The target is a KaiB domain-containing protein.

Target sequence: MSKYLLKLYVTGQSPRSHRAIANLKRICESTALPDYTIEIIDVLERPQVAELERILATPTLIKELPQPIRRIIGDLSDVEQVLLGLDLKPLDDSQSPSG

Starting nanobody (VHH), numbered sequentially along the chain: EVQLVESGGGLVQAGGSLRLSCAASGFTVSDYVMGWYRQAPGKQRVVVASILRRGFLFYSNSVKGRFTISRDNAKNTVYLQMNSLKPEDTAVYYCAKEVPPPDYPGPDDLNYWGQGTQVTVSS

Structure prediction before any mutation:
Amino acid sequence: MSKYLLKLYVTGQSPRSHRAIANLKRICESTALPDYTIEIIDVLERPQVAELERILATPTLIKELPQPIRRIIGDLSDVEQVLLGLDLKPLDDSQSPSG
Amino acid sequence: EVQLVESGGGLVQAGGSLRLSCAASGFTVSDYVMGWYRQAPGKQRVVVASILRRGFLFYSNSVKGRFTISRDNAKNTVYLQMNSLKPEDTAVYYCAKEVPPPDYPGPDDLNYWGQGTQVTVSS
């Protein structure tokens, strides 16, 4: 059974990092997929991981599963653009319940 | 009146487990994004885990696979099960009622916090 693996790379606890995290939560509530694994990686705490993944800007969202791998750079503010870029299906009422 | 009452902290040896509880009143926990945050000495408060309204789970990479956030809607309570504890997990842990996305930032709204509960992991 395919499972979605999403990784969000941020830098520290800045307002931009908090915005990206909040936007990802809203995106997850806009989709019907029940089997998410979602990780938040702070590049200040895990710099080796960020270098291996070649994270050159934050925030960056990576869908590692299912293939193909997709990357979106930015604060994820446009939910429809993010869903399209990740090949994700929106719910019938696409407004995020969290806000 | 909104209240968050945290419990379950304490002193534990490395490799041990603790379960934190956050009993909420004045609102329904399943109607909001709920989170656990922690603040280590000399550091900023950081997110540990969140449970979304629909039940999706978010984890900091540093705790993934070791910590589990959950909620019991009948008890209006959010939990953080912490396994395989490390000295680096030593911090004050806070339960939070999270606010809508940053377009409406109210630092105090994101910070509707409990009192905090100390977790100390000895090596």
């Amino acid at each position: 059974m395919s499972k979605y693996l999403l990784k969000l790379y941020v830098t520290g606890q800045s307002p931009r990092s908090h915005r990206a995290i909040a936007n990802l939560k809203r995106i997850c509530e806009s989709t019907a997929l029940p089997d998410y694994t979602i990780e938040i990686i702070d590049v200040l705490e895990r710099p080796q991981v960020a270098e291996l993944e070649r994270i050159l800007a934050t925030p960056t969202l990576i869908k590692e599963l299912p293939q193909p791998i997709r990357r979106i750079i930015g604060d994820l503010s446009d939910v429809e653009q993010v869903l399209l870029g990740l090949d994700l299906k929106p719910l019938d009422d696409s407004q995020s319940p969290s806000g | 009146e909104v209240q968050l009452v945290e419990s379950g902290g304490g002193l534990v040896q490395a490799g041990g487990s603790l379960r934190l509880s956050c009993a909420a009143s004045g609102f329904t926990v399943s109607d909001y994004v709920m989170g656990w945050y922690r603040q280590a000495p000399g550091k900023q408060r950081v997110v540990v885990a969140s449970i979304l309204r629909r039940g999706f789970l978010f984890y900091s990479n540093s705790v993934k696979g070791r910590f589990t956030i959950s909620r019991d809607n009948a008890k209006n309570t959010v939990y953080l099960q912490m396994n395989s504890l490390k000295p680096e997990d030593t911090a004050v842990y806070y339960c939070a009622k999270e606010v809508p996305p940053p377009d409406y930032p109210g630092p105090d709204d994101l910070n509707y916090w409990g009192q905090g509960t100390q977790v100390t992991v000895s090596s």

Every complex described here is modelled, so both structures and binding outcomes are predictions rather than measurements.

## Step 1: R54V

Arg54, in the binder's CDR2 loop, rests against target Glu29 and Leu91 and hydrogen-bonds to the backbone of Glu29 and Thr31. What happens if valine takes its place?

Computed binding drops sharply, and the variant has no reliable placement on the target. A short, branched hydrocarbon cannot make arginine's side-chain hydrogen bonds, which probably contributes to the loss.

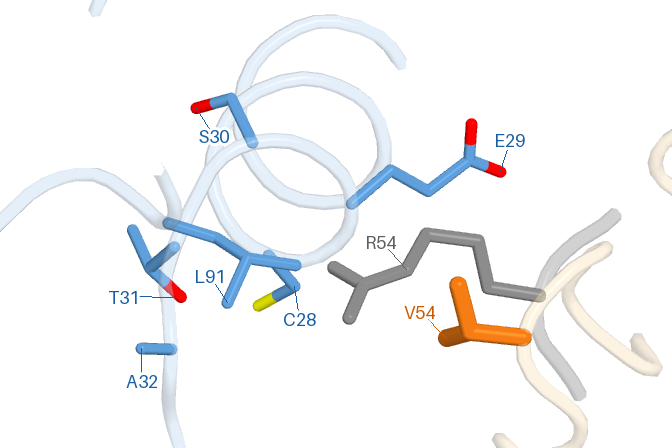
R54V near target Glu29, Thr31 and Leu91, with the old side chain in gray, the new one in orange and target residues in blue. Only one of the repeated predictions is pictured each time, with dashes for its possible hydrogen bonds; a bond that most other predictions lack is treated as absent in the text.

## Step 2: R54F

Could a larger side chain, through R54F, stand in for the arginine lying against target Glu29 and Leu91?

This substitution is also predicted to be very damaging, and the arrangement of the complex is uncertain. Bulk alone seems insufficient: a rigid ring has neither arginine's flexibility nor its hydrogen-bond donors. The starting design is kept.

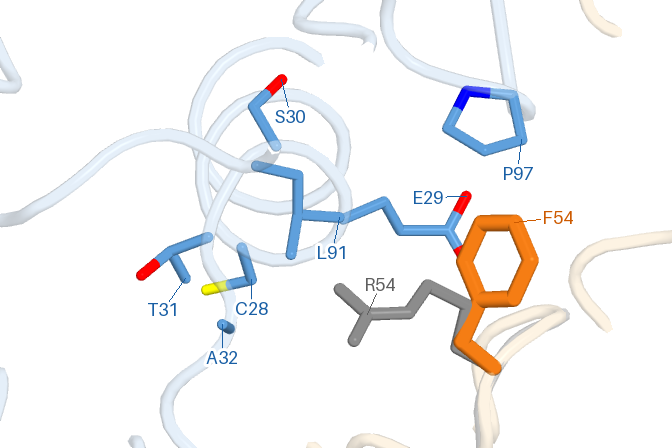
R54F laid onto the earlier design's pose, near target Glu29, Thr31 and Leu91.

## Step 3: F56S

Binder Phe56, also in CDR2, touches target Cys28, Leu33 and Tyr36. What does exchanging its ring for a small, polar serine do?

Predicted affinity is higher, making this the best design so far. Ser56 still touches target Tyr36, and its neighbour Leu57 gains a backbone hydrogen bond with that residue, although binder Arg54 loses its backbone bond to target Glu29. The smaller side chain may let the two backbones approach and pair as strands do in a sheet.

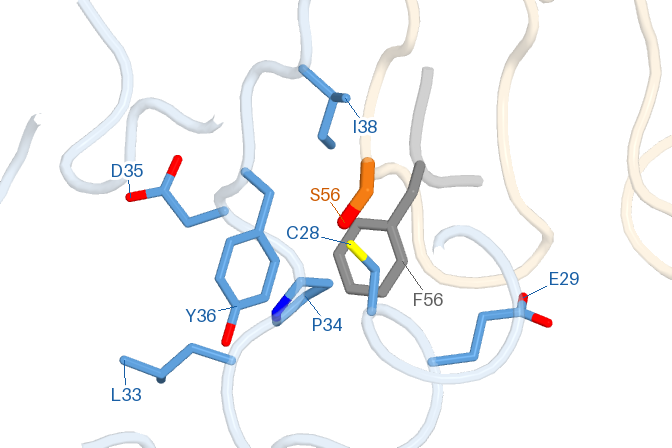
F56S beside target Cys28, Leu33 and Tyr36.

## Step 4: F58I

With Ser56 in place, consider CDR2's Phe58, which lies between target helix residues Leu24, Lys25 and Cys28 and strand residues Ile38 and Ile40. Can isoleucine do the same job?

Computed binding is about the same, and the substitution is not carried forward. Ile58 keeps target Lys25, Ile38 and Ile40, and binder Leu52 picks up Cys28, but binder Leu57 loses its backbone bonds to target Tyr36 and Ile38. The remaining hydrophobic packing may be enough to hold the interface together.

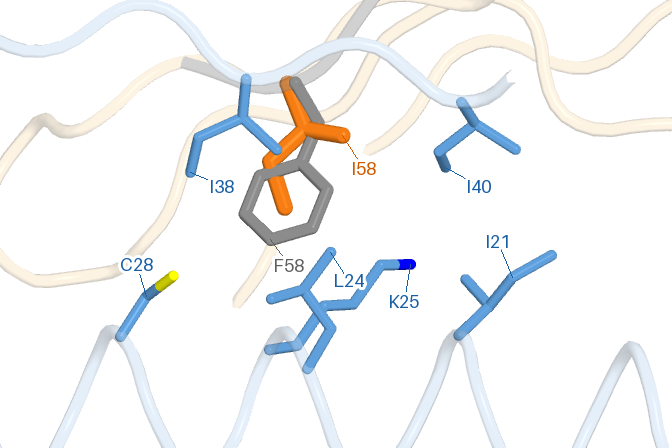
F58I among target Leu24, Lys25, Cys28, Ile38 and Ile40.

## Step 5: R54S

In the best design so far, Arg54 leans on target Glu29 and hydrogen-bonds to the backbone of Ala32. Would serine, which can also donate a hydrogen bond, serve here?

The substitution is predicted to weaken binding. Ser54 only grazes Glu29 and makes no bond to Ala32. Taken with valine and phenylalanine, this suggests that the position needs both length and a polar tip to reach the target backbone.

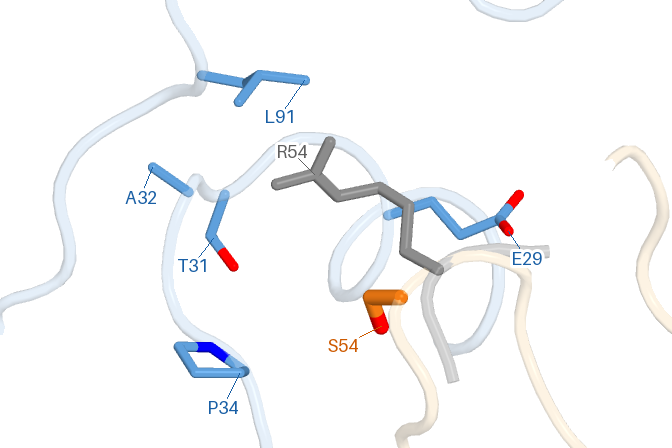
R54S near target Glu29, Thr31 and Ala32.

## Step 6: Y59G

Tyr59 of CDR2 pairs with target Ile38 and Ile40 through backbone hydrogen bonds. Does it matter if Y59G removes the side chain?

The modelled interface deteriorates. Gly59 retains the pairing, but binder Ser56 loses contact with target Tyr36. Glycine allows a backbone many more conformations, so the likely cost is a looser strand that is harder to hold in its binding shape.

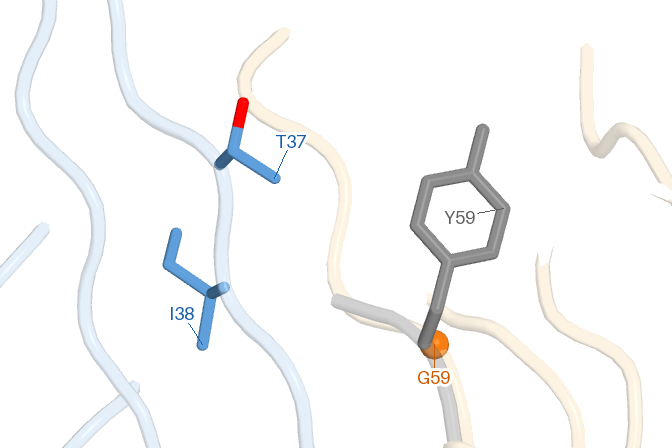
Y59G beside target Thr37 and Ile38.

## Step 7: S56W

Binder Ser56 sits against target Tyr36. How does the design respond when S56W offers that tyrosine a broad aromatic surface?

Predicted affinity is far lower, with no dependable model of the bound state. Since serine also outranks phenylalanine here, a reasonable inference is that large rings obstruct the close approach of the two backbones.

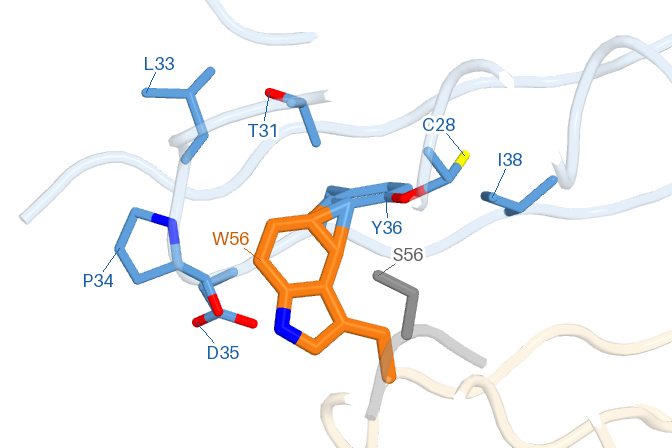
S56W near target Cys28, Leu33 and Tyr36.

## Step 8: G55L

Gly55 in CDR2 makes only glancing contact with target Pro34. What if G55L gives it a hydrophobic side chain?

Computed binding falls steeply, and the binder's position becomes uncertain. The faint original contact does not explain this. Glycine may permit a turn that leucine would strain, disturbing the binding residues on either side.

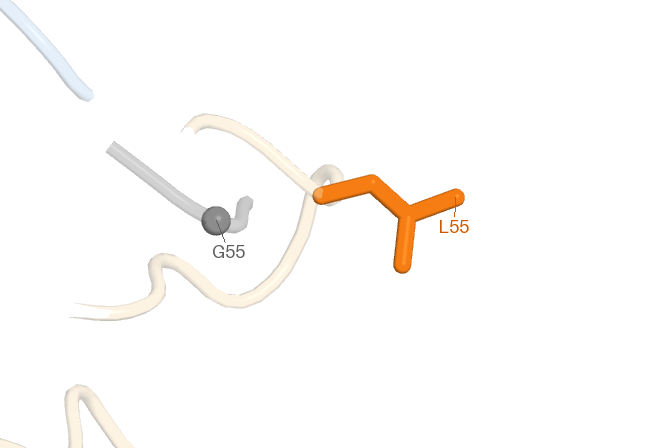
G55L, with no target residue close enough to be drawn.

## Step 9: S50K

At the start of CDR2, Ser50 hydrogen-bonds to target Lys25. How would a lysine fare in its place?

S50K is predicted to weaken binding greatly, and no trustworthy complex emerges. It probably puts a long, positive side chain beside the target's own positive charge, where it could also disrupt the salt bridge between Lys25 and binder Glu98.

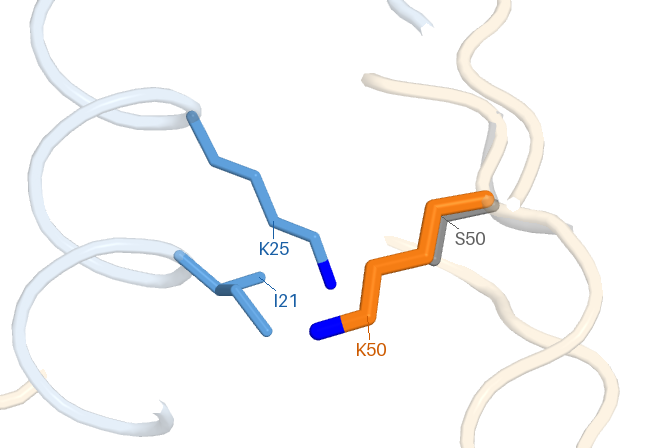
S50K laid onto the earlier design's pose, near target Ile21 and Lys25.

## Step 10: L52H

Leu52 of CDR2 lies against target Lys25 and Glu29. Do these charged neighbours suit a polar histidine?

The substitution is predicted to be highly damaging, leaving the binding geometry unresolved. Lysine and glutamate carry their charges on hydrocarbon stems, and leucine probably packs against those. A flat, polar ring may fit such a surface poorly.

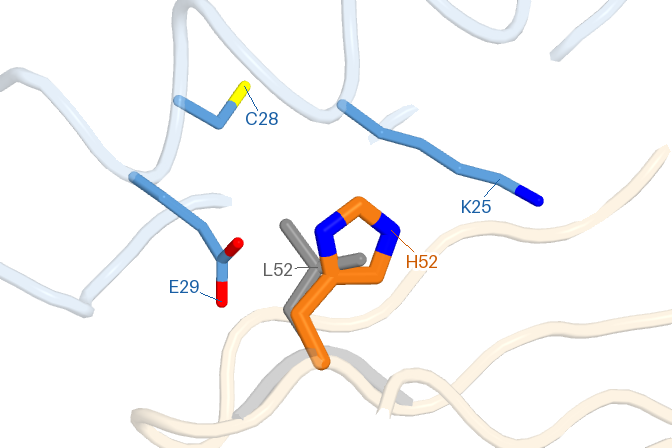
L52H laid onto the earlier design's pose, near target Lys25, Cys28 and Glu29.

## Step 11: F58D

Binder Phe58 touches target Lys25 along with Leu24, Cys28, Ile38 and Ile40. What follows when F58D brings a negative charge near that lysine?

Predicted affinity plunges, and the binder cannot be placed with confidence. Any attraction to Lys25 is probably outweighed by lost packing and the cost of burying a charge. Isoleucine's tolerance here suggests that hydrophobic character matters more than the ring itself.

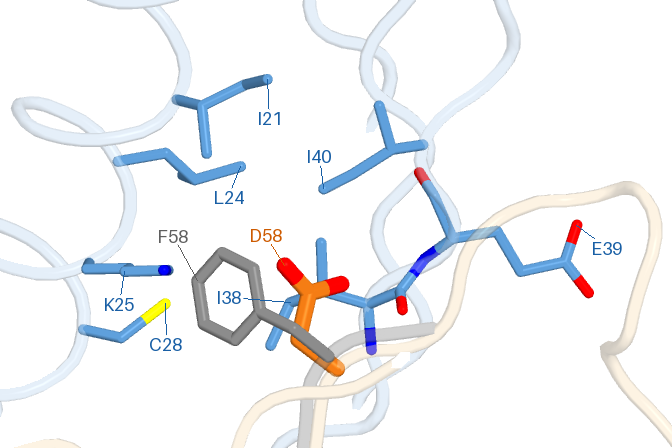
F58D laid onto the earlier design's pose, among target Leu24, Lys25, Cys28, Ile38 and Ile40.

## Step 12: P101D

Pro101, in the binder's CDR3, has no consistent contact with the target. Can replacing it with aspartate make a difference?

Computed binding goes up, and P101D joins F56S in the best design so far. Asp101 only brushes target Ala22, so direct contacts do not explain the gain. Removing proline might let the loop settle differently, or the negative charge might suit a target helix bearing Arg19, Lys25 and Arg26.

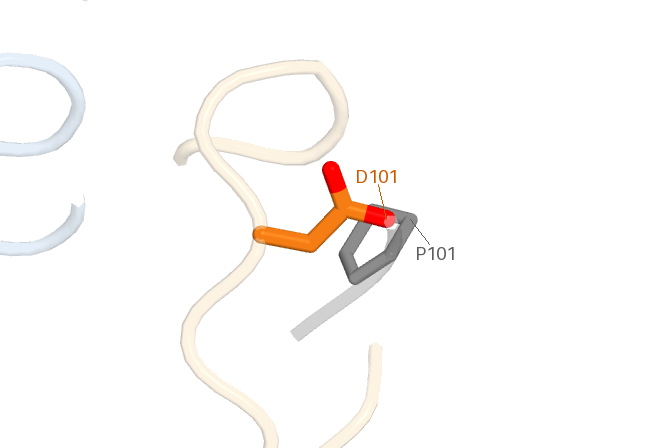
P101D, with no target residue near enough to be shown.

## Step 13: F58I with Asp101

Binder Phe58 still contacts target Leu24, Lys25, Cys28, Ile38 and Ile40. How does F58I fare now that the binder carries Asp101?

This time it is predicted to strengthen binding, and it is carried forward. Ile58 again touches target Lys25, Ile38 and Ile40, while binder Ser50 loses its hydrogen bond to Lys25. These contacts do not account for the gain, although binder Leu57 loses no backbone bonds on this occasion. A substitution's value appears to depend on the rest of the sequence.

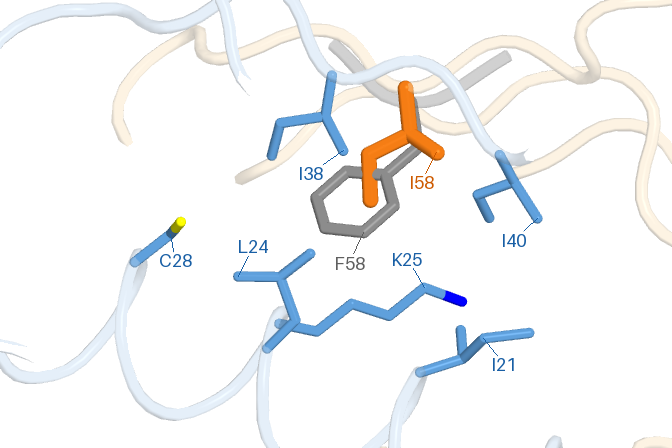
F58I surrounded by target Leu24, Lys25, Cys28, Ile38 and Ile40.

## Step 14: S56G

Binder Ser56 now hydrogen-bonds to the backbone of target Tyr36. What comes of going smaller still, to glycine?

Predicted affinity is lower, so serine stays. Gly56 hardly reaches Tyr36. Binder Tyr37 and Ser50 gain hydrogen bonds to target Lys25, binder Leu52 trades Lys25 for Tyr36, and binder Arg54 leaves target Ala32. Position 56 seems to favor a side chain small enough to fit yet able to hydrogen-bond.

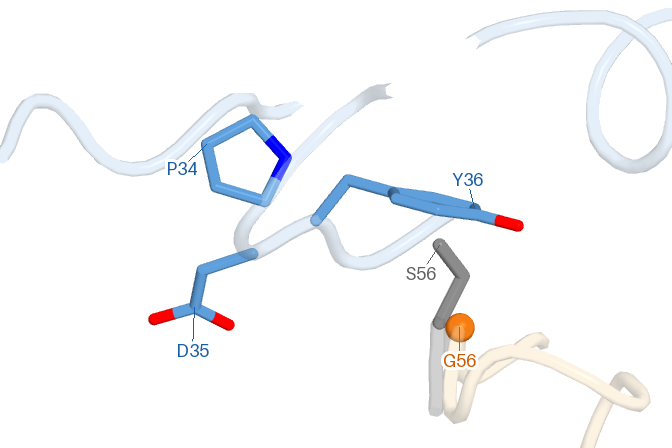
S56G beside target Pro34, Asp35 and Tyr36.

## Step 15: R53K

Arg53 in CDR2 engages target Glu29 through packing, a salt bridge and a backbone hydrogen bond. Is lysine an equivalent?

The substitution is predicted to be tolerated, with essentially no change, and the best design so far keeps arginine. Lys53 makes the same interactions, suggesting that a positive charge on a long, flexible side chain is sufficient here.

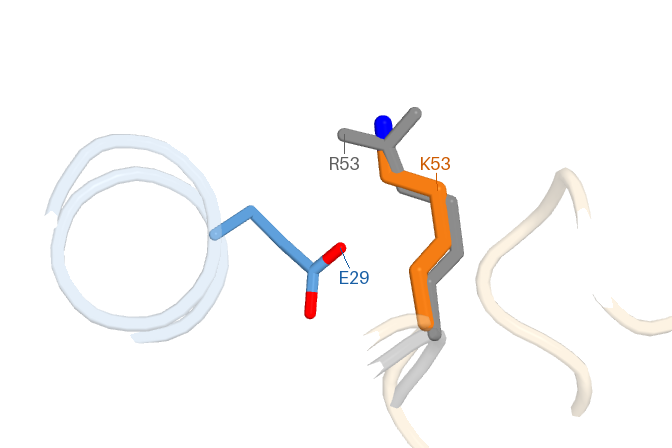
R53K beside target Glu29.

## Step 16: P105N

Pro105 of CDR3 rests on His18 and Arg19 of the target helix. How does asparagine, with its polar amide, compare?

The modelled interface deteriorates badly. Asn105 merely skims target Pro15 and His18, and binder Val33 loses target Glu29. Contacts also shift in CDR2, where Ser50 regains its bond to target Lys25, without making up the difference. Proline probably supplies both a packing surface and a constraint on the loop's shape.

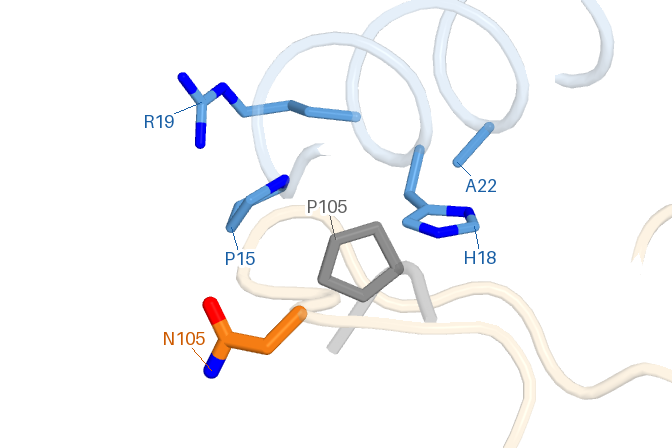
P105N near target Pro15, His18, Arg19 and Ala22.

## Step 17: Y104G

Next door in CDR3, Tyr104 makes no lasting contact with the target. What happens when Y104G removes its ring?

Computed binding goes down a long way. Gly104 has no stable contact either, but binder Pro105 loses target His18, and contacts shift around binder Ser50 and Arg54. The tyrosine may brace CDR3 from within, or glycine may make the loop too mobile to present Pro105 well.

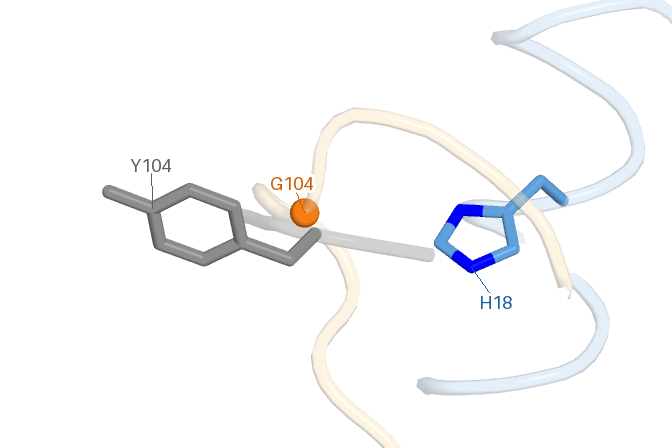
Y104G near target His18.

## The best design and its interface

The best design overall comes from step 13. It carries F56S, F58I and P101D, and its predicted affinity is far higher than that of the starting design.

Final sequence: EVQLVESGGGLVQAGGSLRLSCAASGFTVSDYVMGWYRQAPGKQRVVVASILRRGSLIYSNSVKGRFTISRDNAKNTVYLQMNSLKPEDTAVYYCAKEVPDPDYPGPDDLNYWGQGTQVTVSS

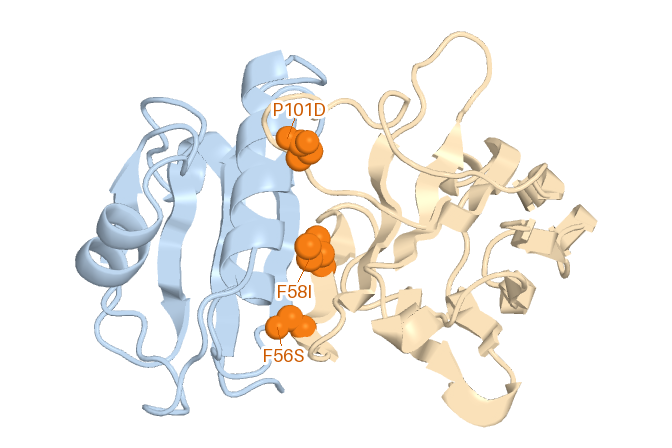
The whole final complex, with the target in pale blue, the binder in pale orange and side chains that differ from the start as orange spheres.

What, then, does this target want from a binder? The predictions favor backbone pairing between binder Leu57, Tyr59 and Asn61 and target Tyr36, Ile38 and Ile40. Alongside that pairing, they favor a small, hydrogen-bonding serine at binder position 56 and a hydrophobic residue at 58, with isoleucine ahead once Asp101 is present.

Along the target helix, the favored design sets Leu52 against target Lys25 and Cys28, and Glu98 in a salt bridge with Lys25. Either arginine or lysine at binder position 53 can pair with target Glu29, whereas arginine outranks every alternative tried at 54. In CDR3, Pro105 covers target His18 and Arg19, and aspartate at 101 and tyrosine at 104 are favored despite little direct contact.

The predictions argue against bulk at binder positions 55 and 56, lysine at 50, histidine at 52, aspartate at 58 and asparagine at 105. They also disfavor glycine at 56, 59 and 104: even a side chain that scarcely meets the target may help hold the binding surface in shape.